Researcher: How does a small protein grip the exposed edge of a β-strand, where backbone groups need hydrogen-bond partners and charged side chains sit beside greasy ones? Our target is a gamma-butyrobetaine hydroxylase-like N-terminal domain-containing protein from Hyphomicrobiales.

Target sequence: MTAPKELRVSKDRKLLTVTFPGHQPFELPAELLRVASPSAEVQGHSPEQRVTVPGKRDVAILKIEPVGNYAVRITFDDFHDTGIFTWNYLHTLGHEKDARWNAYLAELDEKGLSRDR

Starting 65-residue minibinder: MIETEKYVFELYEDENGNIMMMVADKKDGAVLVALNYEFFDKSLSKEEKIKAGIEKAIKILKELE

Modelled complex:
Amino acid sequence: MTAPKELRVSKDRKLLTVTFPGHQPFELPAELLRVASPSAEVQGHSPEQRVTVPGKRDVAILKIEPVGNYAVRITFDDFHDTGIFTWNYLHTLGHEKDARWNAYLAELDEKGLSRDR
Amino acid sequence: MIETEKYVFELYEDENGNIMMMVADKKDGAVLVALNYEFFDKSLSKEEKIKAGIEKAIKILKELE
């Protein structure tokens, strides 16, 4: 898996732009990154433990820190900091952004949950 | 660590010499730009890569202002 060459955080901290060599940039909303965080807090230790995270419409990125040469840790303004986003995972999120977002919205609706706090 | 009045530039290097440059707002410490090792021309020396990274990051930061 190719690593990105550039990551950029928007002024309002609501958008992470990830540019892989030879590819158009992926624009990943902070909300998507937060609710799809690879952290065990969200994903659990098995698929059936995965959590549908509500109330993150306004979440922003506070910090990005390198983890080795294969990932970044992203800290959000709700102080979630346990998600290690590998280059492969960021790439997957970029390509599957719309499908994952629509699935998340459907899960919220099914469970009677909301993006709003 | 390299600093300007507004920004802090941090360089990370792995055991293979791969470099990542992280650029943060000095005021609140938040990262605004990260240039990963795929950005850098592998034929350049470390010093040349650092200079290229700073130049690229400053250009990006001016676009954000």

Modeller: All structures and outcomes here are computed, with each mutation judged by how a predicted interface scores rather than by measurement. At the start, the binder's third strand pairs with that edge: Leu32, Ala34 and Asn36 make backbone hydrogen bonds to target Val9, Leu7 and Lys5. The binder's helix lies against target Arg8.

Researcher: What do the binder mutations V31P, L32F and E38Q do in round one?

Modeller: Predicted binding is improved, making this the current lead. In the loop, Val31 lay against target Ile64, whereas Pro31 meets Lys11. Phe32 keeps the strand bond and adds packing on target Val9 and Ile64, a hydrophobic patch that plausibly suits an aromatic ring. Gln38, in another loop, only grazes target Ala3, giving up most of the glutamate's contacts. No single mutation can take the credit.

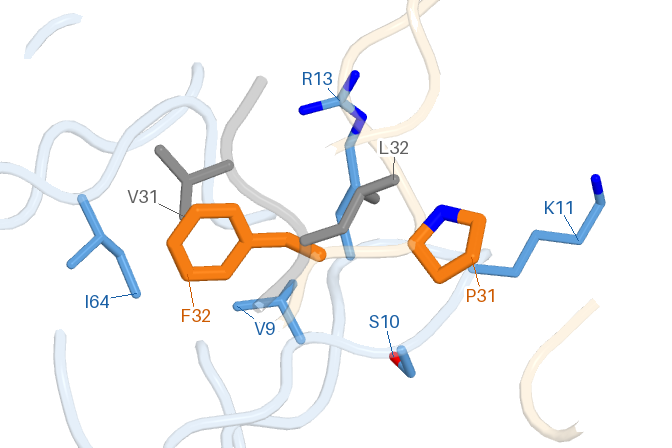
L32F and V31P near target Val9, Lys11 and Ile64, with old side chains gray, new ones orange and target residues blue. These views use one predicted model apiece and draw its polar contacts as dashes; some don't hold up in repeat predictions, and the text doesn't count them.

Researcher: How do Y12I, L35K and E63Q fare together?

Modeller: They rank far worse, with no reliable placement of the binder. In the lead, first-strand Tyr12 rests on target Pro66, third-strand Leu35 on Glu6, and helical Glu63 brushes Arg8. Any of the three changes could be responsible.

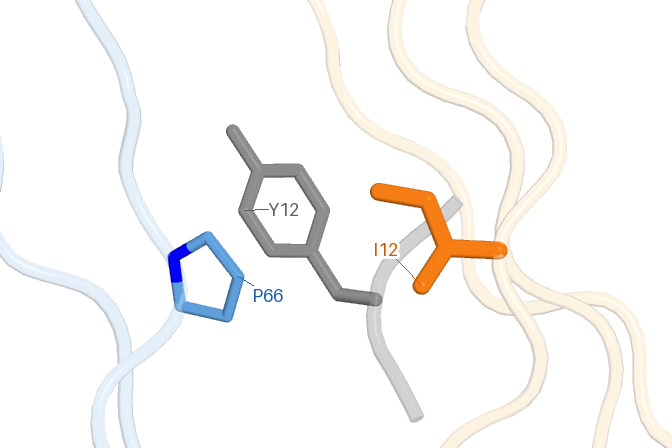
Y12I beside target Pro66, with the variant laid onto the earlier pose.

Researcher: And A30G, in the loop before the pairing strand?

Modeller: Computed binding goes down. Ala30 packs against target Lys11 and Arg13. Glycine trades that for a backbone hydrogen bond to Arg13, while binder Asp28 loses its own, so the exchange may bring too little here.

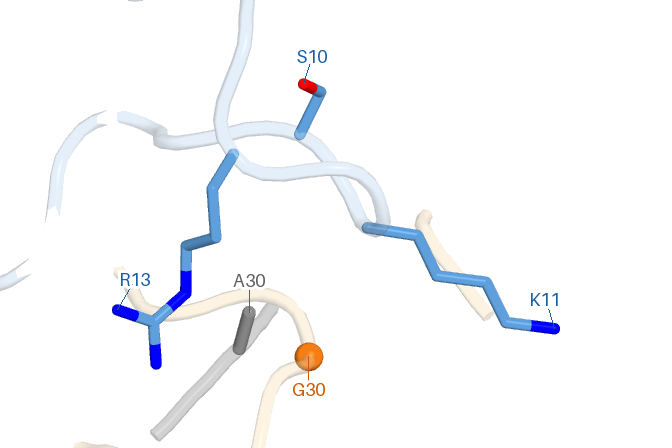
A30G near target Ser10, Lys11 and Arg13.

Researcher: What about D25Q, on the second strand?

Modeller: It is predicted to be strongly deleterious, leaving the complex uncertain. Asp25 has no consistent target contact in this lead, so the contacts don't explain it.

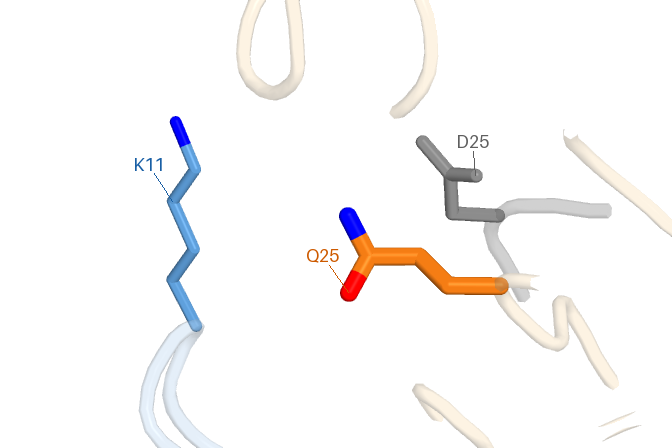
D25Q with target Lys11.

Researcher: What does F32Y do with its added hydroxyl?

Modeller: It ranks worse. Tyr32 keeps the ring's contacts and adds a hydrogen bond to the backbone of target Ile64. Perhaps that bond doesn't repay the cost of taking a hydroxyl out of water.

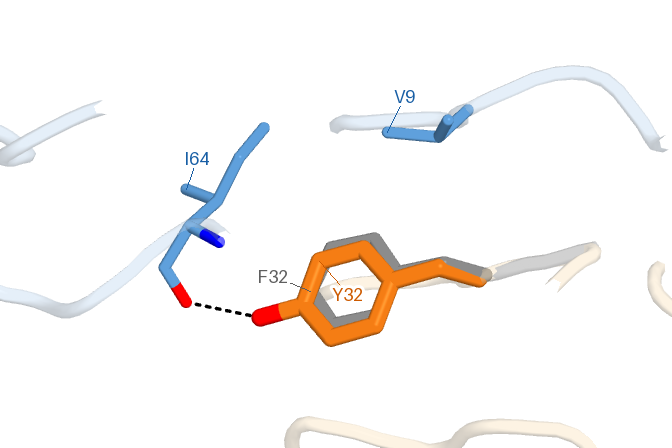
F32Y beside target Val9 and Ile64.

Researcher: How does P31T compare?

Modeller: Predicted binding is greatly reduced, and the binder finds no dependable position. Pro31 leans on target Lys11. Proline also restricts the backbone, so threonine may loosen the loop.

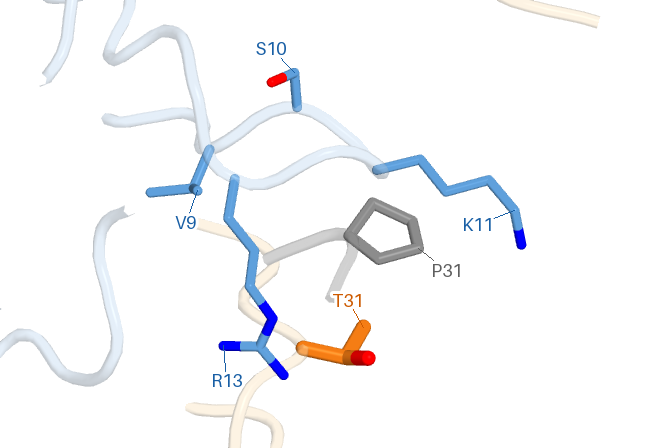
P31T near target Val9, Lys11 and Arg13, overlaid on the earlier pose.

Researcher: Take M22A, K56T and E63R.

Modeller: That combination is far inferior by the score, with no trustworthy complex. Second-strand Met22 covers target Pro66 in the lead, while helical Lys56 and Glu63 lightly touch Glu6 and Arg8, respectively. Arg63 could repel target Arg8, but its effect isn't isolated.

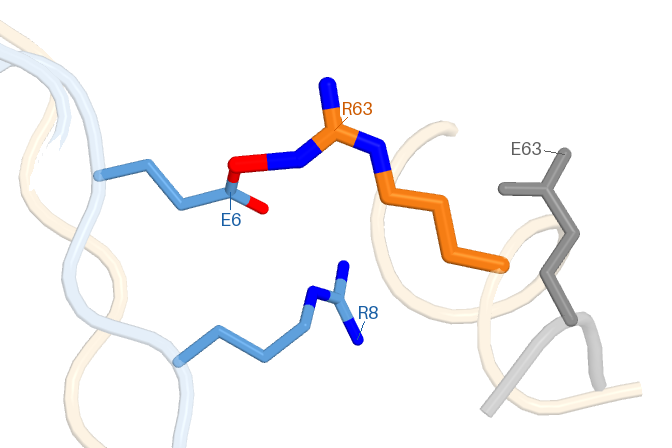
E63R near target Glu6 and Arg8.

Researcher: And P31I?

Modeller: Computed binding falls sharply, and the pose is unresolved. Hydrophobic isoleucine, like polar threonine, fails to replace proline beside target Lys11, suggesting that backbone shape matters in this lead.

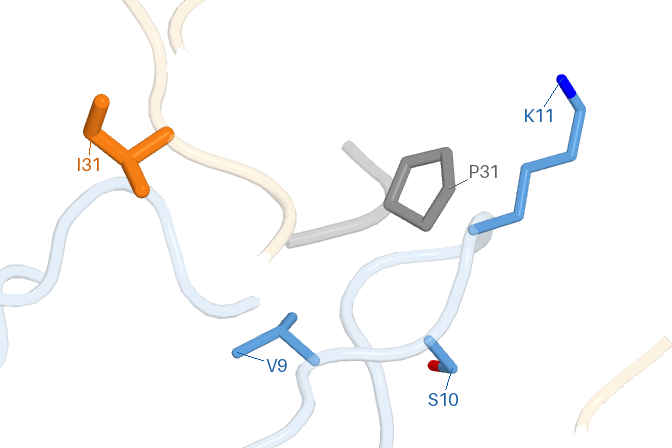
P31I near target Val9, Ser10 and Lys11, superimposed on the earlier pose.

Researcher: What happens with F39K?

Modeller: It ranks far worse and yields no convincing arrangement. The loop's Phe39 packs against target Lys5 and Pro21. Lysine removes the ring and may bring like charges together.

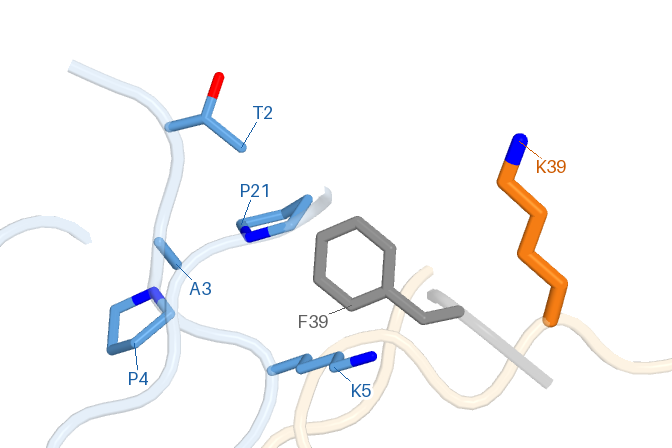
F39K near target Ala3, Lys5 and Pro21.

Researcher: What about I60Y, in the helix?

Modeller: Predicted binding drops steeply, with the docking uncertain. Ile60 lies against target Arg8, whose side chain has a greasy stem. Tyrosine may be too bulky there.

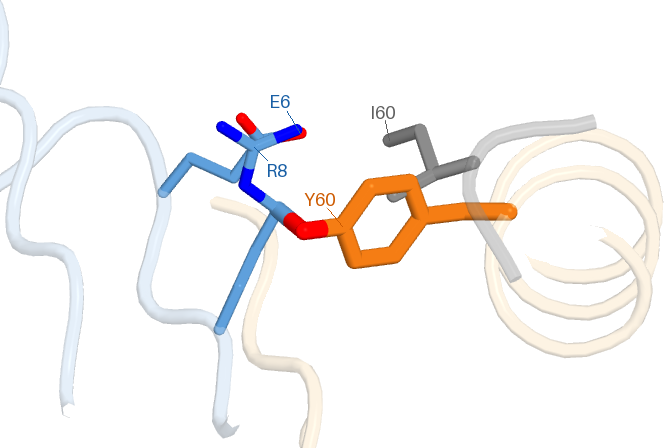
I60Y near target Glu6 and Arg8.

Researcher: And A34G, Q38R and I60Y in one round?

Modeller: They are far inferior by the score, again without a reliable pose. Ala34's methyl, which touches target Leu7, is removed, and Gln38 near target Ala3 becomes charged. Since I60Y is so damaging alone, we learn little about the other two.

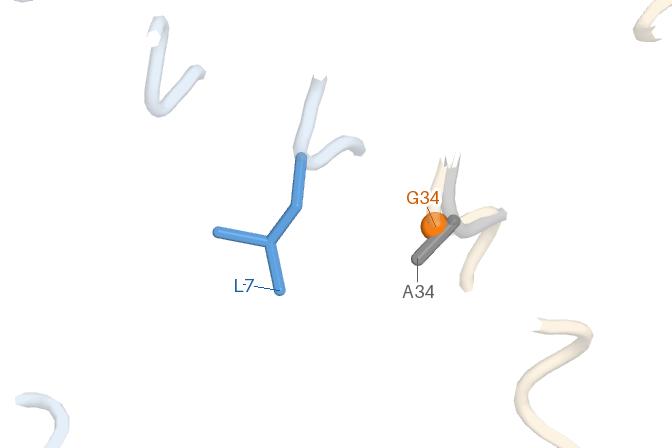
A34G beside target Leu7.

Researcher: What does L35A do?

Modeller: It is predicted to be highly deleterious, and no clear complex emerges. Leu35 contacts target Glu6. The shorter alanine may lose that packing or weaken the pairing strand's support within the binder.

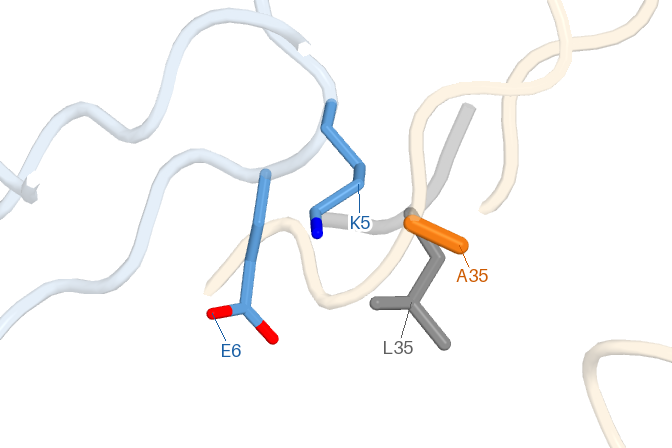
L35A near target Lys5 and Glu6.

Researcher: How about V23T, on the second strand?

Modeller: Computed binding goes up greatly, and this becomes the current lead. Val23 had no lasting target contact, and the similarly shaped but polar Thr23 only skims target Ile64. Other contacts rearrange: binder Met20 moves from target Trp87 to Asn69, Met21 replaces Met22 on target Pro66, Asn36 reaches target Trp87, and Leu35 loosens from target Glu6. The benefit is probably indirect, through how the sheet sits.

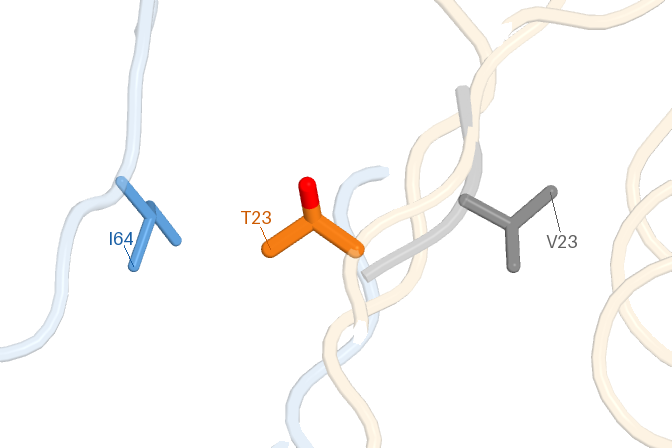
V23T near target Ile64.

Researcher: What do A30W, L35D and E65Y do to that lead?

Modeller: They rank far worse, with no credible placement. Tryptophan adds bulk where Ala30 meets target Lys11 and Arg13, and Asp35 puts negative charge near target Glu6. The binder's terminal Glu65 only grazes target Lys11 beforehand. The causes can't be separated.

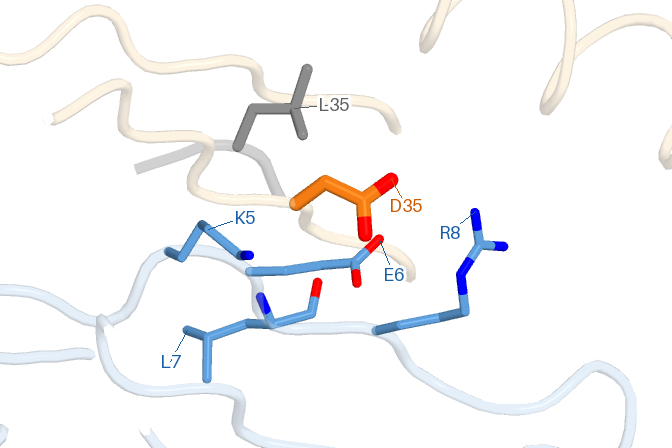
L35D beside target Lys5, Glu6, Leu7 and Arg8.

Researcher: What about F32Y with Thr23 present?

Modeller: Predicted binding is greatly reduced. Tyr32 again keeps its packing and bonds to the backbone of target Ile64, but the new contacts of binder Met20, Met21 and Asn36 disappear. In both settings, the extra hydrogen bond accompanies a poorer prediction.

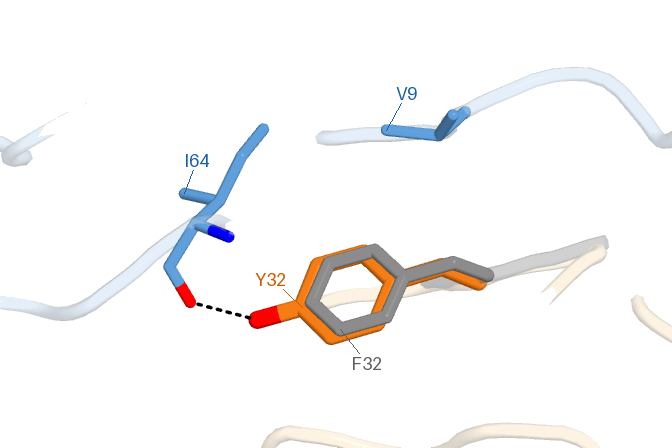
F32Y with target Val9 and Ile64.

Researcher: And A30G in this setting?

Modeller: It ranks better and is carried forward as the current lead. Gly30 again swaps packing on target Lys11 and Arg13 for a backbone hydrogen bond to Arg13. This time Asp28 loses no bond, and the gain comes despite binder Lys56 approaching the like-charged target Arg8. Only Thr23 distinguishes the two settings, so glycine's value seems to depend on it.

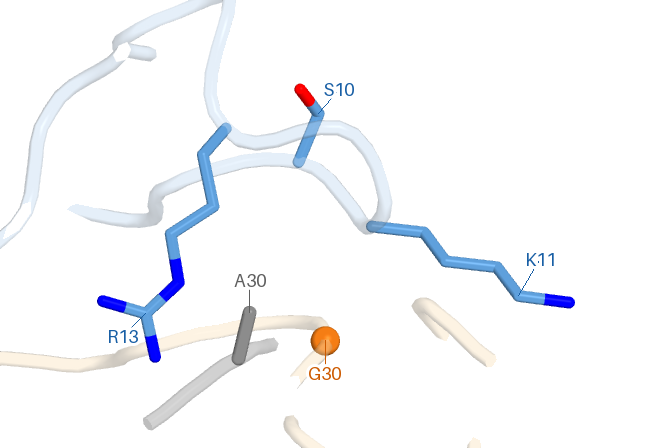
A30G beside target Ser10, Lys11 and Arg13.

Researcher: What does Y12W change?

Modeller: Predicted binding is essentially unchanged, so Tyr12 stays. Both rings cover target Glu65 and Pro66, and the larger one finds no new partner.

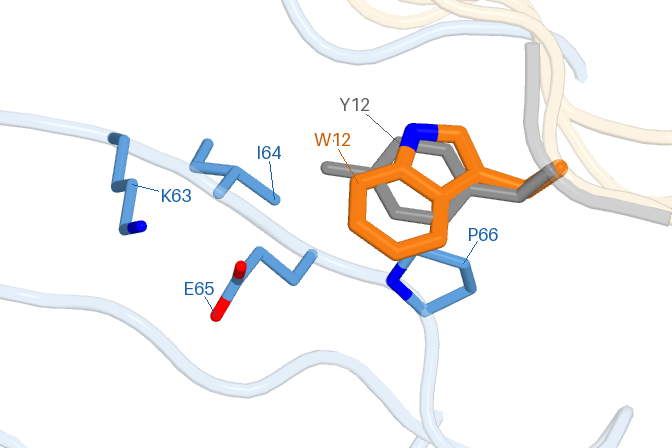
Y12W near target Glu65 and Pro66.

Researcher: And A34L?

Modeller: It is predicted to be about neutral, and Ala34 stays. Leucine keeps the backbone bond and packing with target Leu7 and also reaches Pro66. Losses elsewhere may offset that, including binder Asn36's contact with target Trp87 and Tyr37's hydrogen bond to target Asn69.

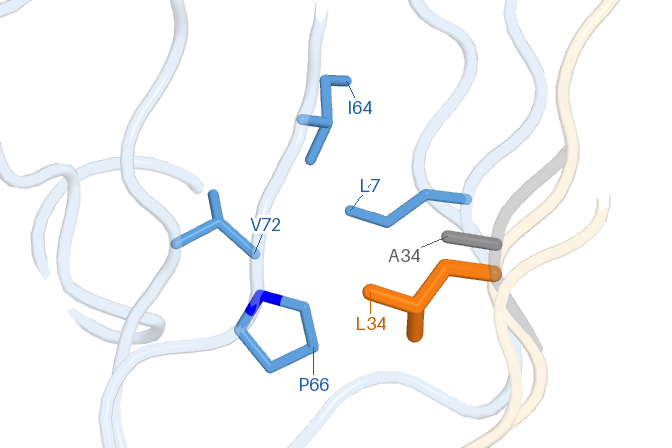
A34L among target Leu7, Ile64, Pro66 and Val72.

Researcher: How do D25Q, A34E and Q38N fare?

Modeller: Computed binding goes down a long way. In this lead Asp25 forms a salt bridge with target Arg13, which glutamine reduces to a hydrogen bond. Glu34 keeps its contacts with target Leu7 but brings charge to a hydrophobic spot. Asn38 bonds to target Ala3's backbone and still touches Lys5, but loses Gln38's packing on Ala3 and Pro4. Binder Tyr37 also lets go of target Asn69. Any of these could contribute.

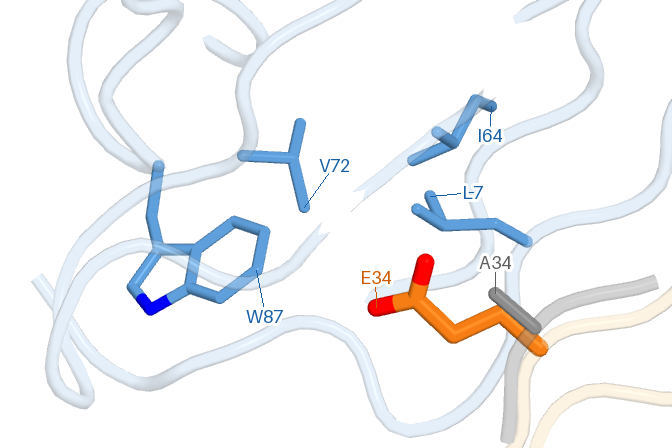
A34E among target Leu7, Ile64, Val72 and Trp87.

Researcher: Which design is best overall?

Modeller: The one carrying V23T, A30G, V31P, L32F and E38Q. It ranks far better than the start and has a confidently predicted interface.

Final sequence: MIETEKYVFELYEDENGNIMMMTADKKDGGPFVALNYQFFDKSLSKEEKIKAGIEKAIKILKELE

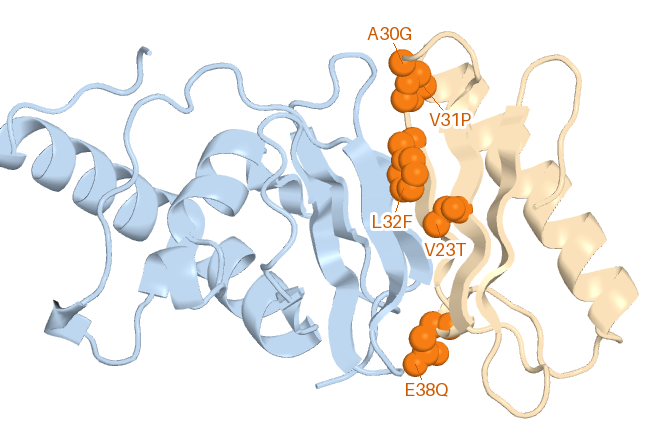
The final complex, with the target pale blue, the binder pale orange and side chains that differ from the start as orange spheres.

Researcher: So what does this target want from a binder?

Modeller: The predictions favor a strand pairing through binder positions 32, 34 and 36 with target Val9, Leu7 and Lys5. They prefer phenylalanine at 32 against target Val9 and Ile64, accept alanine or leucine at 34, and accept tyrosine or tryptophan at 12 over target Pro66. Proline at 31 and threonine at 23 are favored, as is glycine at 30 once Thr23 is present.

In the best model, binder Asp25 and Glu63 form salt bridges with target Arg13 and Arg8, respectively, while Ile60 and Leu64 pack against Arg8. The predictions argue against tyrosine at 32 or 60, glutamine at 25, alanine at 35 and lysine at 39. An added contact or hydrogen bond is not enough by itself, and a mutation's predicted worth can reverse with its surroundings.